# A helical minibinder for a MarR family protein

The target is a MarR family protein from Glutamicibacter, or possibly one domain of it. Proteins of this family typically regulate bacterial transcription. The binding site is a broad, mostly helical surface where aliphatic and aromatic side chains lie among basic ones.

Target sequence: MNTDLAAAAEPAREDLGPAATGDDFSHRFEALEHQLVQLMVNNTHAKRNLAARFGDQLPPAALPVLALVLKNDHIAQSELCSQLMIDKASLSRLVTRMEEVGLLVRSLDPEDRRVSRLSATDEARTRWRALMGEHRSRWRSKVSEWPRDDVDRLIGLLDRLNIDLREN

Starting binder: MSEESEFFYRLQLVIAQFAYLFILYDIVDNDNWSKEEYKEAARLLLQADKEFDEWMEEVERRSRRRSRRRRR

A model of the two together, with the target as the first chain:
Amino acid sequence: MNTDLAAAAEPAREDLGPAATGDDFSHRFEALEHQLVQLMVNNTHAKRNLAARFGDQLPPAALPVLALVLKNDHIAQSELCSQLMIDKASLSRLVTRMEEVGLLVRSLDPEDRRVSRLSATDEARTRWRALMGEHRSRWRSKVSEWPRDDVDRLIGLLDRLNIDLREN
Amino acid sequence: MSEESEFFYRLQLVIAQFAYLFILYDIVDNDNWSKEEYKEAARLLLQADKEFDEWMEEVERRSRRRSRRRRR
Repeated sequence: MNTDLAAAAEPAREDLGPAATGDDFSHRFEALEHQLVQLMVNNTHAKRNLAARFGDQLPPAALPVLALVLKNDHIAQSELCSQLMIDKASLSRLVTRMEEVGLLVRSLDPEDRRVSRLSATDEARTRWRALMGEHRSRWRSKVSEWPRDDVDRLIGLLDRLNIDLREN
Repeated sequence: MSEESEFFYRLQLVIAQFAYLFILYDIVDNDNWSKEEYKEAARLLLQADKEFDEWMEEVERRSRRRSRRRRR
């Protein structure tokens, strides 16, 4: 596609970078930003993989929708749209896909046939408990392998961050 | 936006994305949330997805602009 990849002599520019007095913190801040991007990328893969286990080609956006239907049996589709602040066409596509893969059933309100109501199937409840529980359990297991002091330090750093975020 | 403000905004998105599945699990499988609370949480998680997608699109645009500069 692009023949300019050979111009990737960017290391020489980095050698000529900003003044040394500010570079230590700038480098640390860039490293933090890189870690945030990596966490977001990795988490995006995890969400996509998990959603696909609920149903073929199901997008991650389906998971909050399914959660609300699981908590609110027979919820009106218009109410779900309003509560999630998602446009009608987008919600309709998600609902249709979830019906196709056996997670939701749609019915008409017996008092007003213009109202579409949604319920989760028994299969959806079974998959939710298995897959979401597995996800939580795998993370608990991985973190349990970390040195205790590292876990305690992370907790303290997150507490510090929560304090800073509350002030915004 | 200041460097510190952008960092905290991005960190908020990362936290929301990481907590996403844990929060949804807790909403469905535990009875710790009032109806108003879990509806608001689900809305905010979906909104954070939209903001995350916007951030990733901006990162992609910056990468494309860098490639164009090299060709010139």

The binder lays two helices across this site. Each mutant is made from the best binder so far, called the baseline, and is compared with it. All structures and effects are computed rather than measured.

## F18W and K50L

With F18W and K50L, predicted binding is essentially unchanged. The larger ring at position 18 exchanges target Trp139 for Asn43, apparently a neutral trade, while position 50 makes no lasting contact in either form. The starting design remains the baseline.

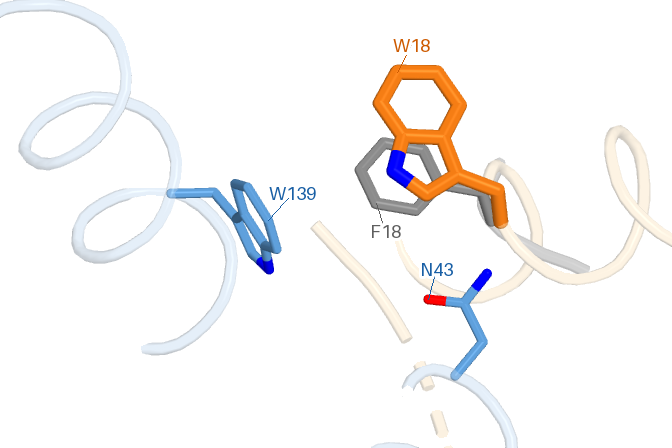
F18W beside target Asn43 and Trp139, with the old side chain gray, the new one orange and target residues blue. Only one of the repeated predictions is pictured each time, with dashes for its possible hydrogen bonds; the text goes by what most predictions agree on, which may be fewer bonds.

## F22Y and D29S

Predicted affinity holds about level with F22Y and D29S, and neither is kept. Binder Phe22 rests against target Arg136 and Trp139, whereas tyrosine only grazes Arg136, and position 29 loses its hydrogen bond to target Trp128. A new bond from the backbone of binder Asn30 to target Lys71 may compensate.

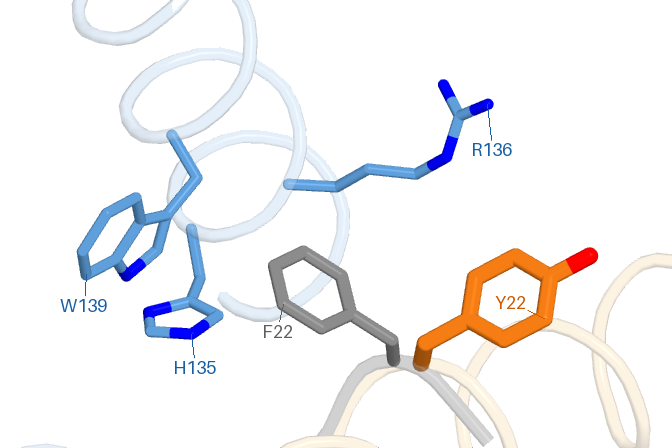
F22Y with target His135, Arg136 and Trp139.

## L24I

L24I is predicted to impair binding, so leucine stays. Isoleucine retains target Leu63, Pro64 and Trp128 and adds Met132, but the backbone of binder Ile27 loses its hydrogen bond to target Lys71. Branching closer to the backbone may alter how the helix sits.

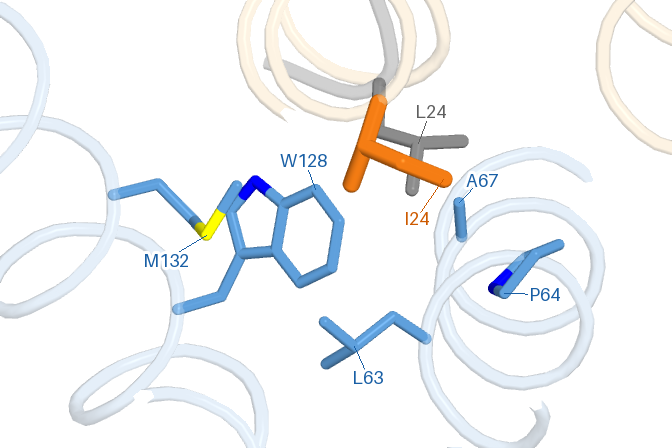
L24I among target Leu63, Pro64, Trp128 and Met132.

## R10Y and Y38F

Predicted binding is reduced by R10Y with Y38F, and the pair is dropped. Binder Arg10 has no stable partner, while Tyr38 lies against target Leu68 and Lys71 and hydrogen-bonds to Asn72. Losing its hydroxyl could matter, but the mutant's placement is too uncertain to tell.

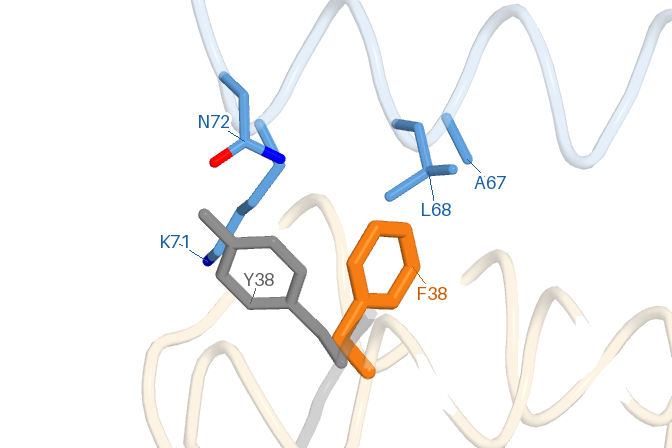
Y38F near target Leu68, Lys71 and Asn72.

## R43L and R71K

Predicted affinity falls with R43L and R71K, leaving the baseline as it is. Binder Arg43 spans target Gln83, Leu84 and Met85, and the shorter leucine misses Gln83. Since binder position 71 lies outside the interface, lost reach at 43 is the likelier cause.

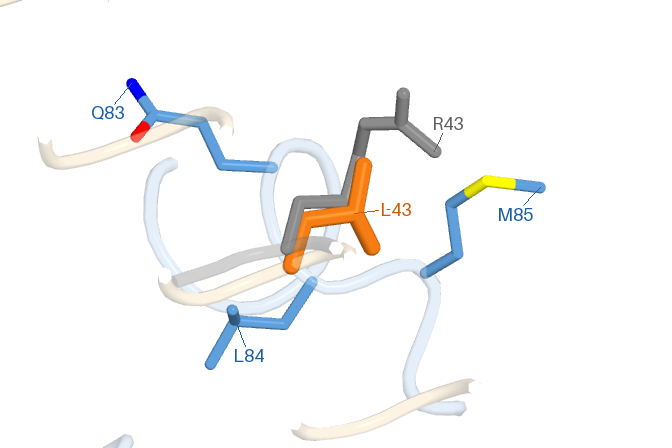
R43L against target Gln83, Leu84 and Met85.

## S67H

S67H makes no appreciable difference to predicted binding and is not retained. Neither side chain engages the target from this position near the end of the second helix.

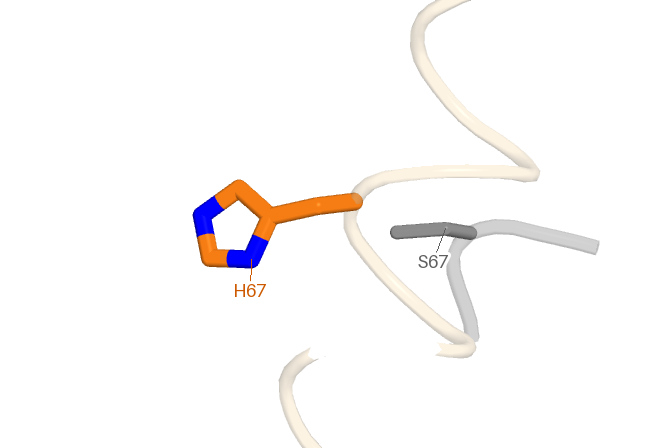
S67H, with the old binder superimposed on the new pose and no target residue close enough to draw.

## L24M and V28W

Together, L24M and V28W reduce predicted binding and are discarded. In the baseline, binder Leu24 and Val28 share a hydrophobic patch that includes target Leu63, Ala67, Leu70 and Trp128. Longer or bulkier groups may crowd it, although the mutant cannot be positioned reliably enough to check.

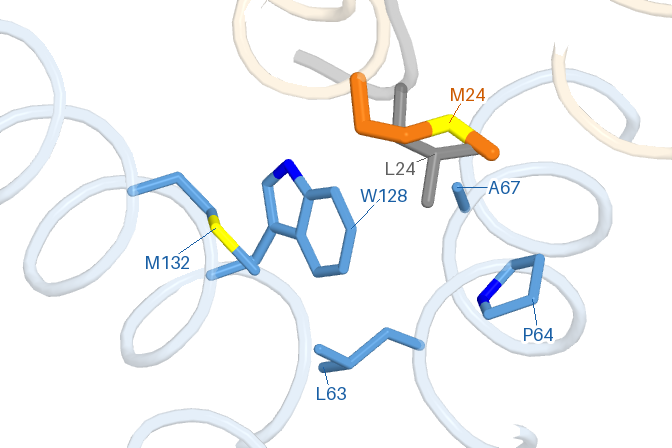
L24M among target Leu63, Pro64, Ala67, Trp128 and Met132.

## E3S

Predicted binding is about the same after E3S. Neither residue contacts the target consistently in this comparison, and the baseline keeps glutamate.

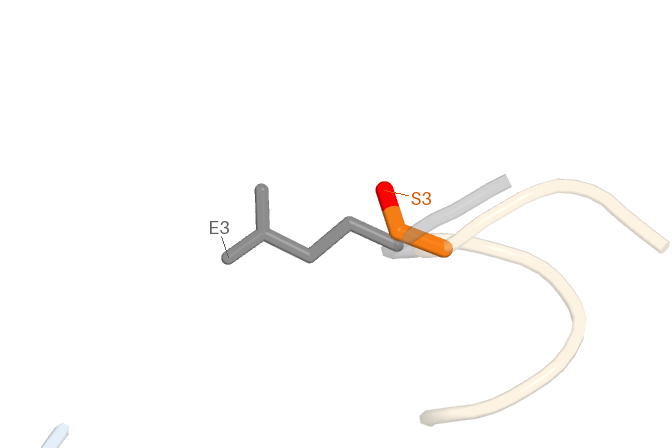
E3S, with the old binder overlaid on the new pose and no target residue within drawing range.

## R10Y and E60R

Predicted affinity rises with R10Y and E60R, and this mutant becomes the baseline. Binder Tyr10 only brushes target Met40, and Arg60 finds no regular partner. Elsewhere, binder Leu46 gains target Pro64 and the Asn30 backbone bonds to target Lys71, while binder Asp29 releases target Trp128.

These shifts do not clearly explain the gain. The result does suggest that Y38F was the liability in the earlier pairing with R10Y.

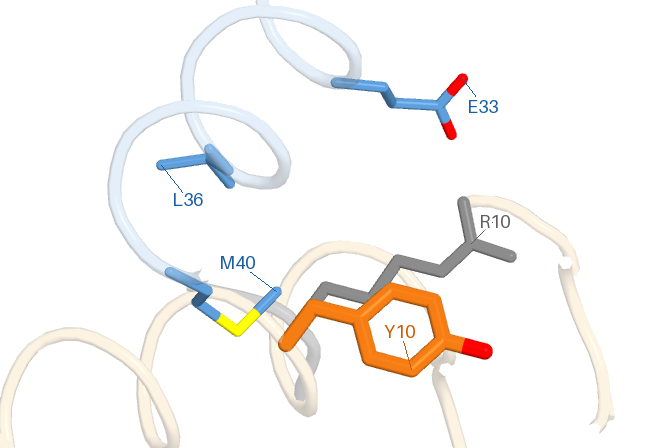
R10Y near target Glu33, Leu36 and Met40.

## Y38K, R43Q and F52V

The combination of Y38K, R43Q and F52V is predicted to impair binding and is set aside. At position 38, a ring resting on target Lys71 gives way to a potentially repulsive positive charge. Valine at 52 keeps target Met40 but loses Val41 and Thr44. Binder Gln43 preserves arginine's contacts and hydrogen-bonds to the backbone of target Gln83, so it seems the least likely culprit.

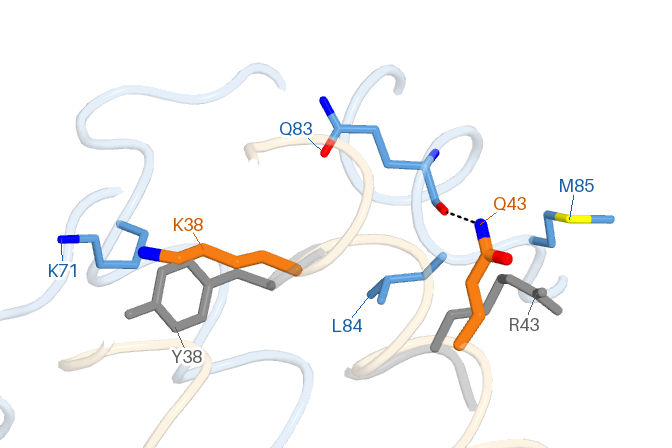
R43Q and Y38K with target Lys71, Gln83, Leu84 and Met85.

## Q17G

Q17G improves predicted binding and is carried forward. In the preceding baseline, glutamine merely skims target Met40, Asn43 and Lys47. Glycine itself hardly meets Asn43, but two hydrogen bonds appear: binder Val14's backbone to target Asn43, and binder Tyr20 to the backbone of target Pro60. Although glycine usually destabilizes helices, removing this side chain may let neighboring residues settle closer to the target.

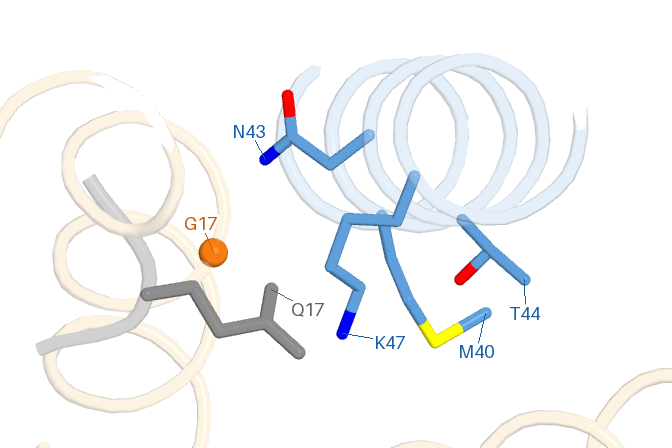
Q17G facing target Met40, Asn43, Thr44 and Lys47.

## F7Y and F22Y

Predicted affinity falls when F7Y joins F22Y, so both phenylalanines stay. Position 7 keeps target Phe29 but exchanges Leu32 and Leu36 for Glu33. Position 22 loses target His135 and Trp139 and scarcely reaches Arg136. Hydroxyl groups seem to suit neither location, though the earlier neutral mutant containing F22Y suggests that F7Y may cost more.

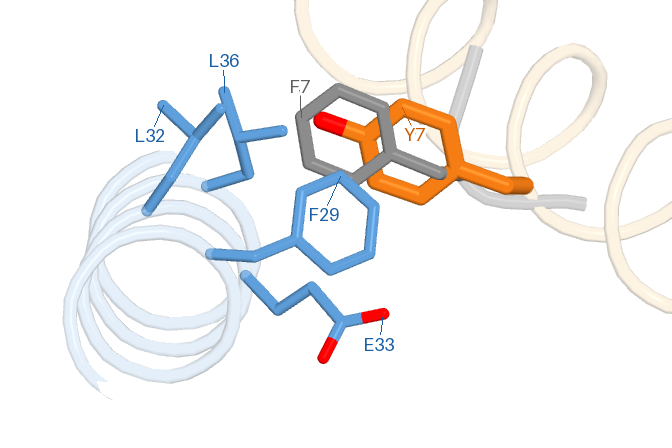
F7Y beside target Phe29, Leu32, Glu33 and Leu36.

## F18K and V59L

F18K with V59L sharply reduces predicted binding, and the baseline stands. Before mutation, binder Phe18 meets target Trp139, and binder Val59 meets target Val37 and Met40. Putting a charge into an aromatic contact is a plausible cause, but the mutations are not separated and there is no dependable model of this complex.

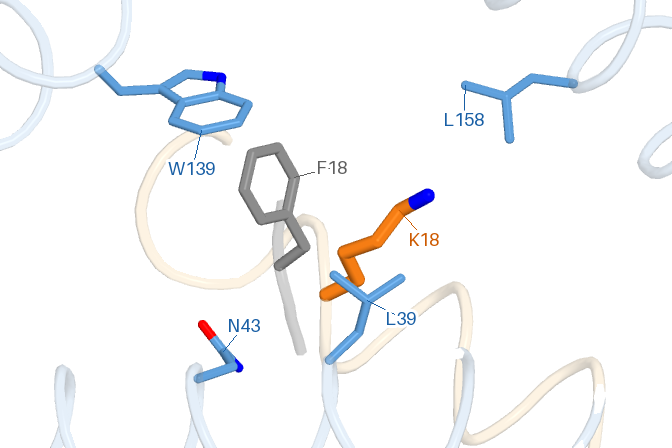
F18K among target Leu39, Asn43, Trp139 and Leu158.

## F52Q, W55F and E57A

Predicted binding is improved by F52Q, W55F and E57A, and all three enter the baseline. Binder Phe52 by now leans on target Lys47, and glutamine turns that contact into a hydrogen bond, a natural match for an ammonium group. The smaller ring at 55 keeps target Met40 and adds Leu5, while position 57 stays out of contact. No single mutation can be credited.

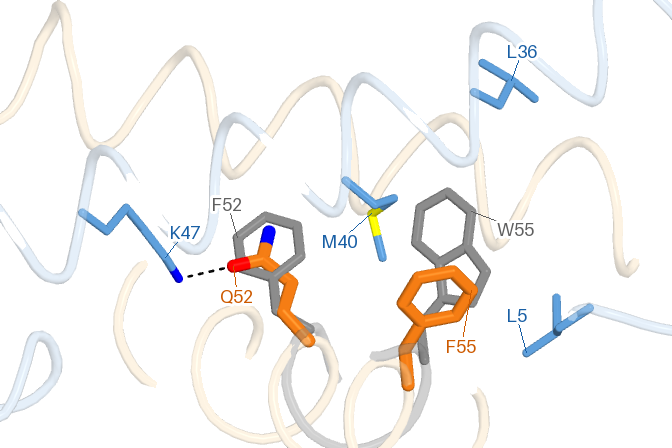
F52Q and W55F with target Leu5, Leu36, Met40 and Lys47.

## V14A and D53E

V14A and D53E are together predicted to improve binding, and both are kept. Aspartate at 53 only just reaches target Arg48, whereas glutamate, one methylene longer, forms a salt bridge with it. Alanine at 14 gives up target Leu36 but retains Leu39, Met40 and the backbone hydrogen bond to Asn43. The salt bridge is an attractive explanation, though the smaller alanine may also help.

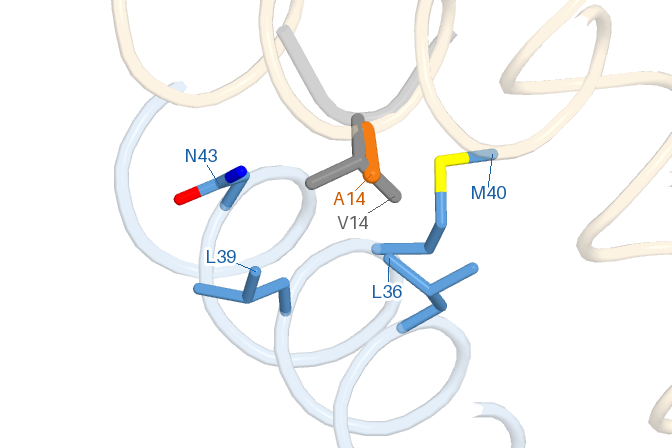
V14A against target Leu36, Leu39, Met40 and Asn43.

## L21F

L21F lowers predicted affinity and is not adopted. Both side chains touch target Leu50, Met132 and His135, so the direct contacts do not explain the loss. The ring may displace the helix, since binder Phe22 loses target His135, and binder Glu3 and Glu6 lose hydrogen bonds to the target's N-terminus.

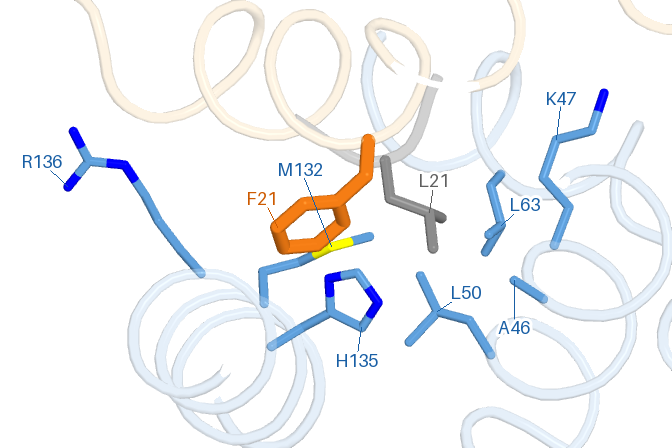
L21F surrounded by target residues including Leu50, Met132 and His135.

## What the target asks of a binder

The best design is the baseline reached with V14A and D53E. It carries R10Y, V14A, Q17G, F52Q, D53E, W55F, E57A and E60R. Its predicted binding is greatly improved over the start, and its interface is modelled with confidence.

Final binder: MSEESEFFYYLQLAIAGFAYLFILYDIVDNDNWSKEEYKEAARLLLQADKEQEEFMAEVRRRSRRRSRRRRR

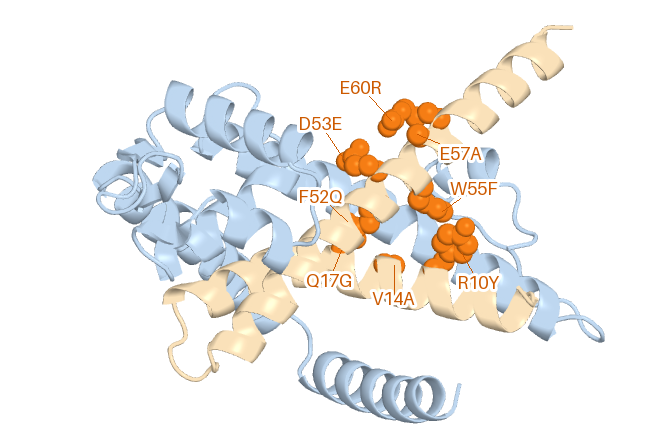
The final complex, with the target pale blue, the binder pale orange and side chains that differ from the start as orange spheres.

On the binder's first helix, the predictions favor a closely fitted hydrophobic face. Phe7 and Leu11 lie by target Leu36, Phe18 and Phe22 by target Trp139, Leu21 by target Leu50, and Leu24 and Val28 by target Trp128. Opposite target Asn43, small residues are favored: glycine at 17 and, less certainly, alanine at 14.

On the second helix, they favor tyrosine at 38, a long side chain at 43 and phenylalanine at 55. They also favor polar partners for the target's basic residues, with binder Asp49 and Gln52 meeting target Lys47, and binder Glu53 meeting target Arg48.

The predictions argue against isoleucine at binder position 24 and phenylalanine at 21, each tested alone. Combined mutants also caution against lysine at 18 or 38, tyrosine at 7, leucine at 43 and added bulk around 24 and 28.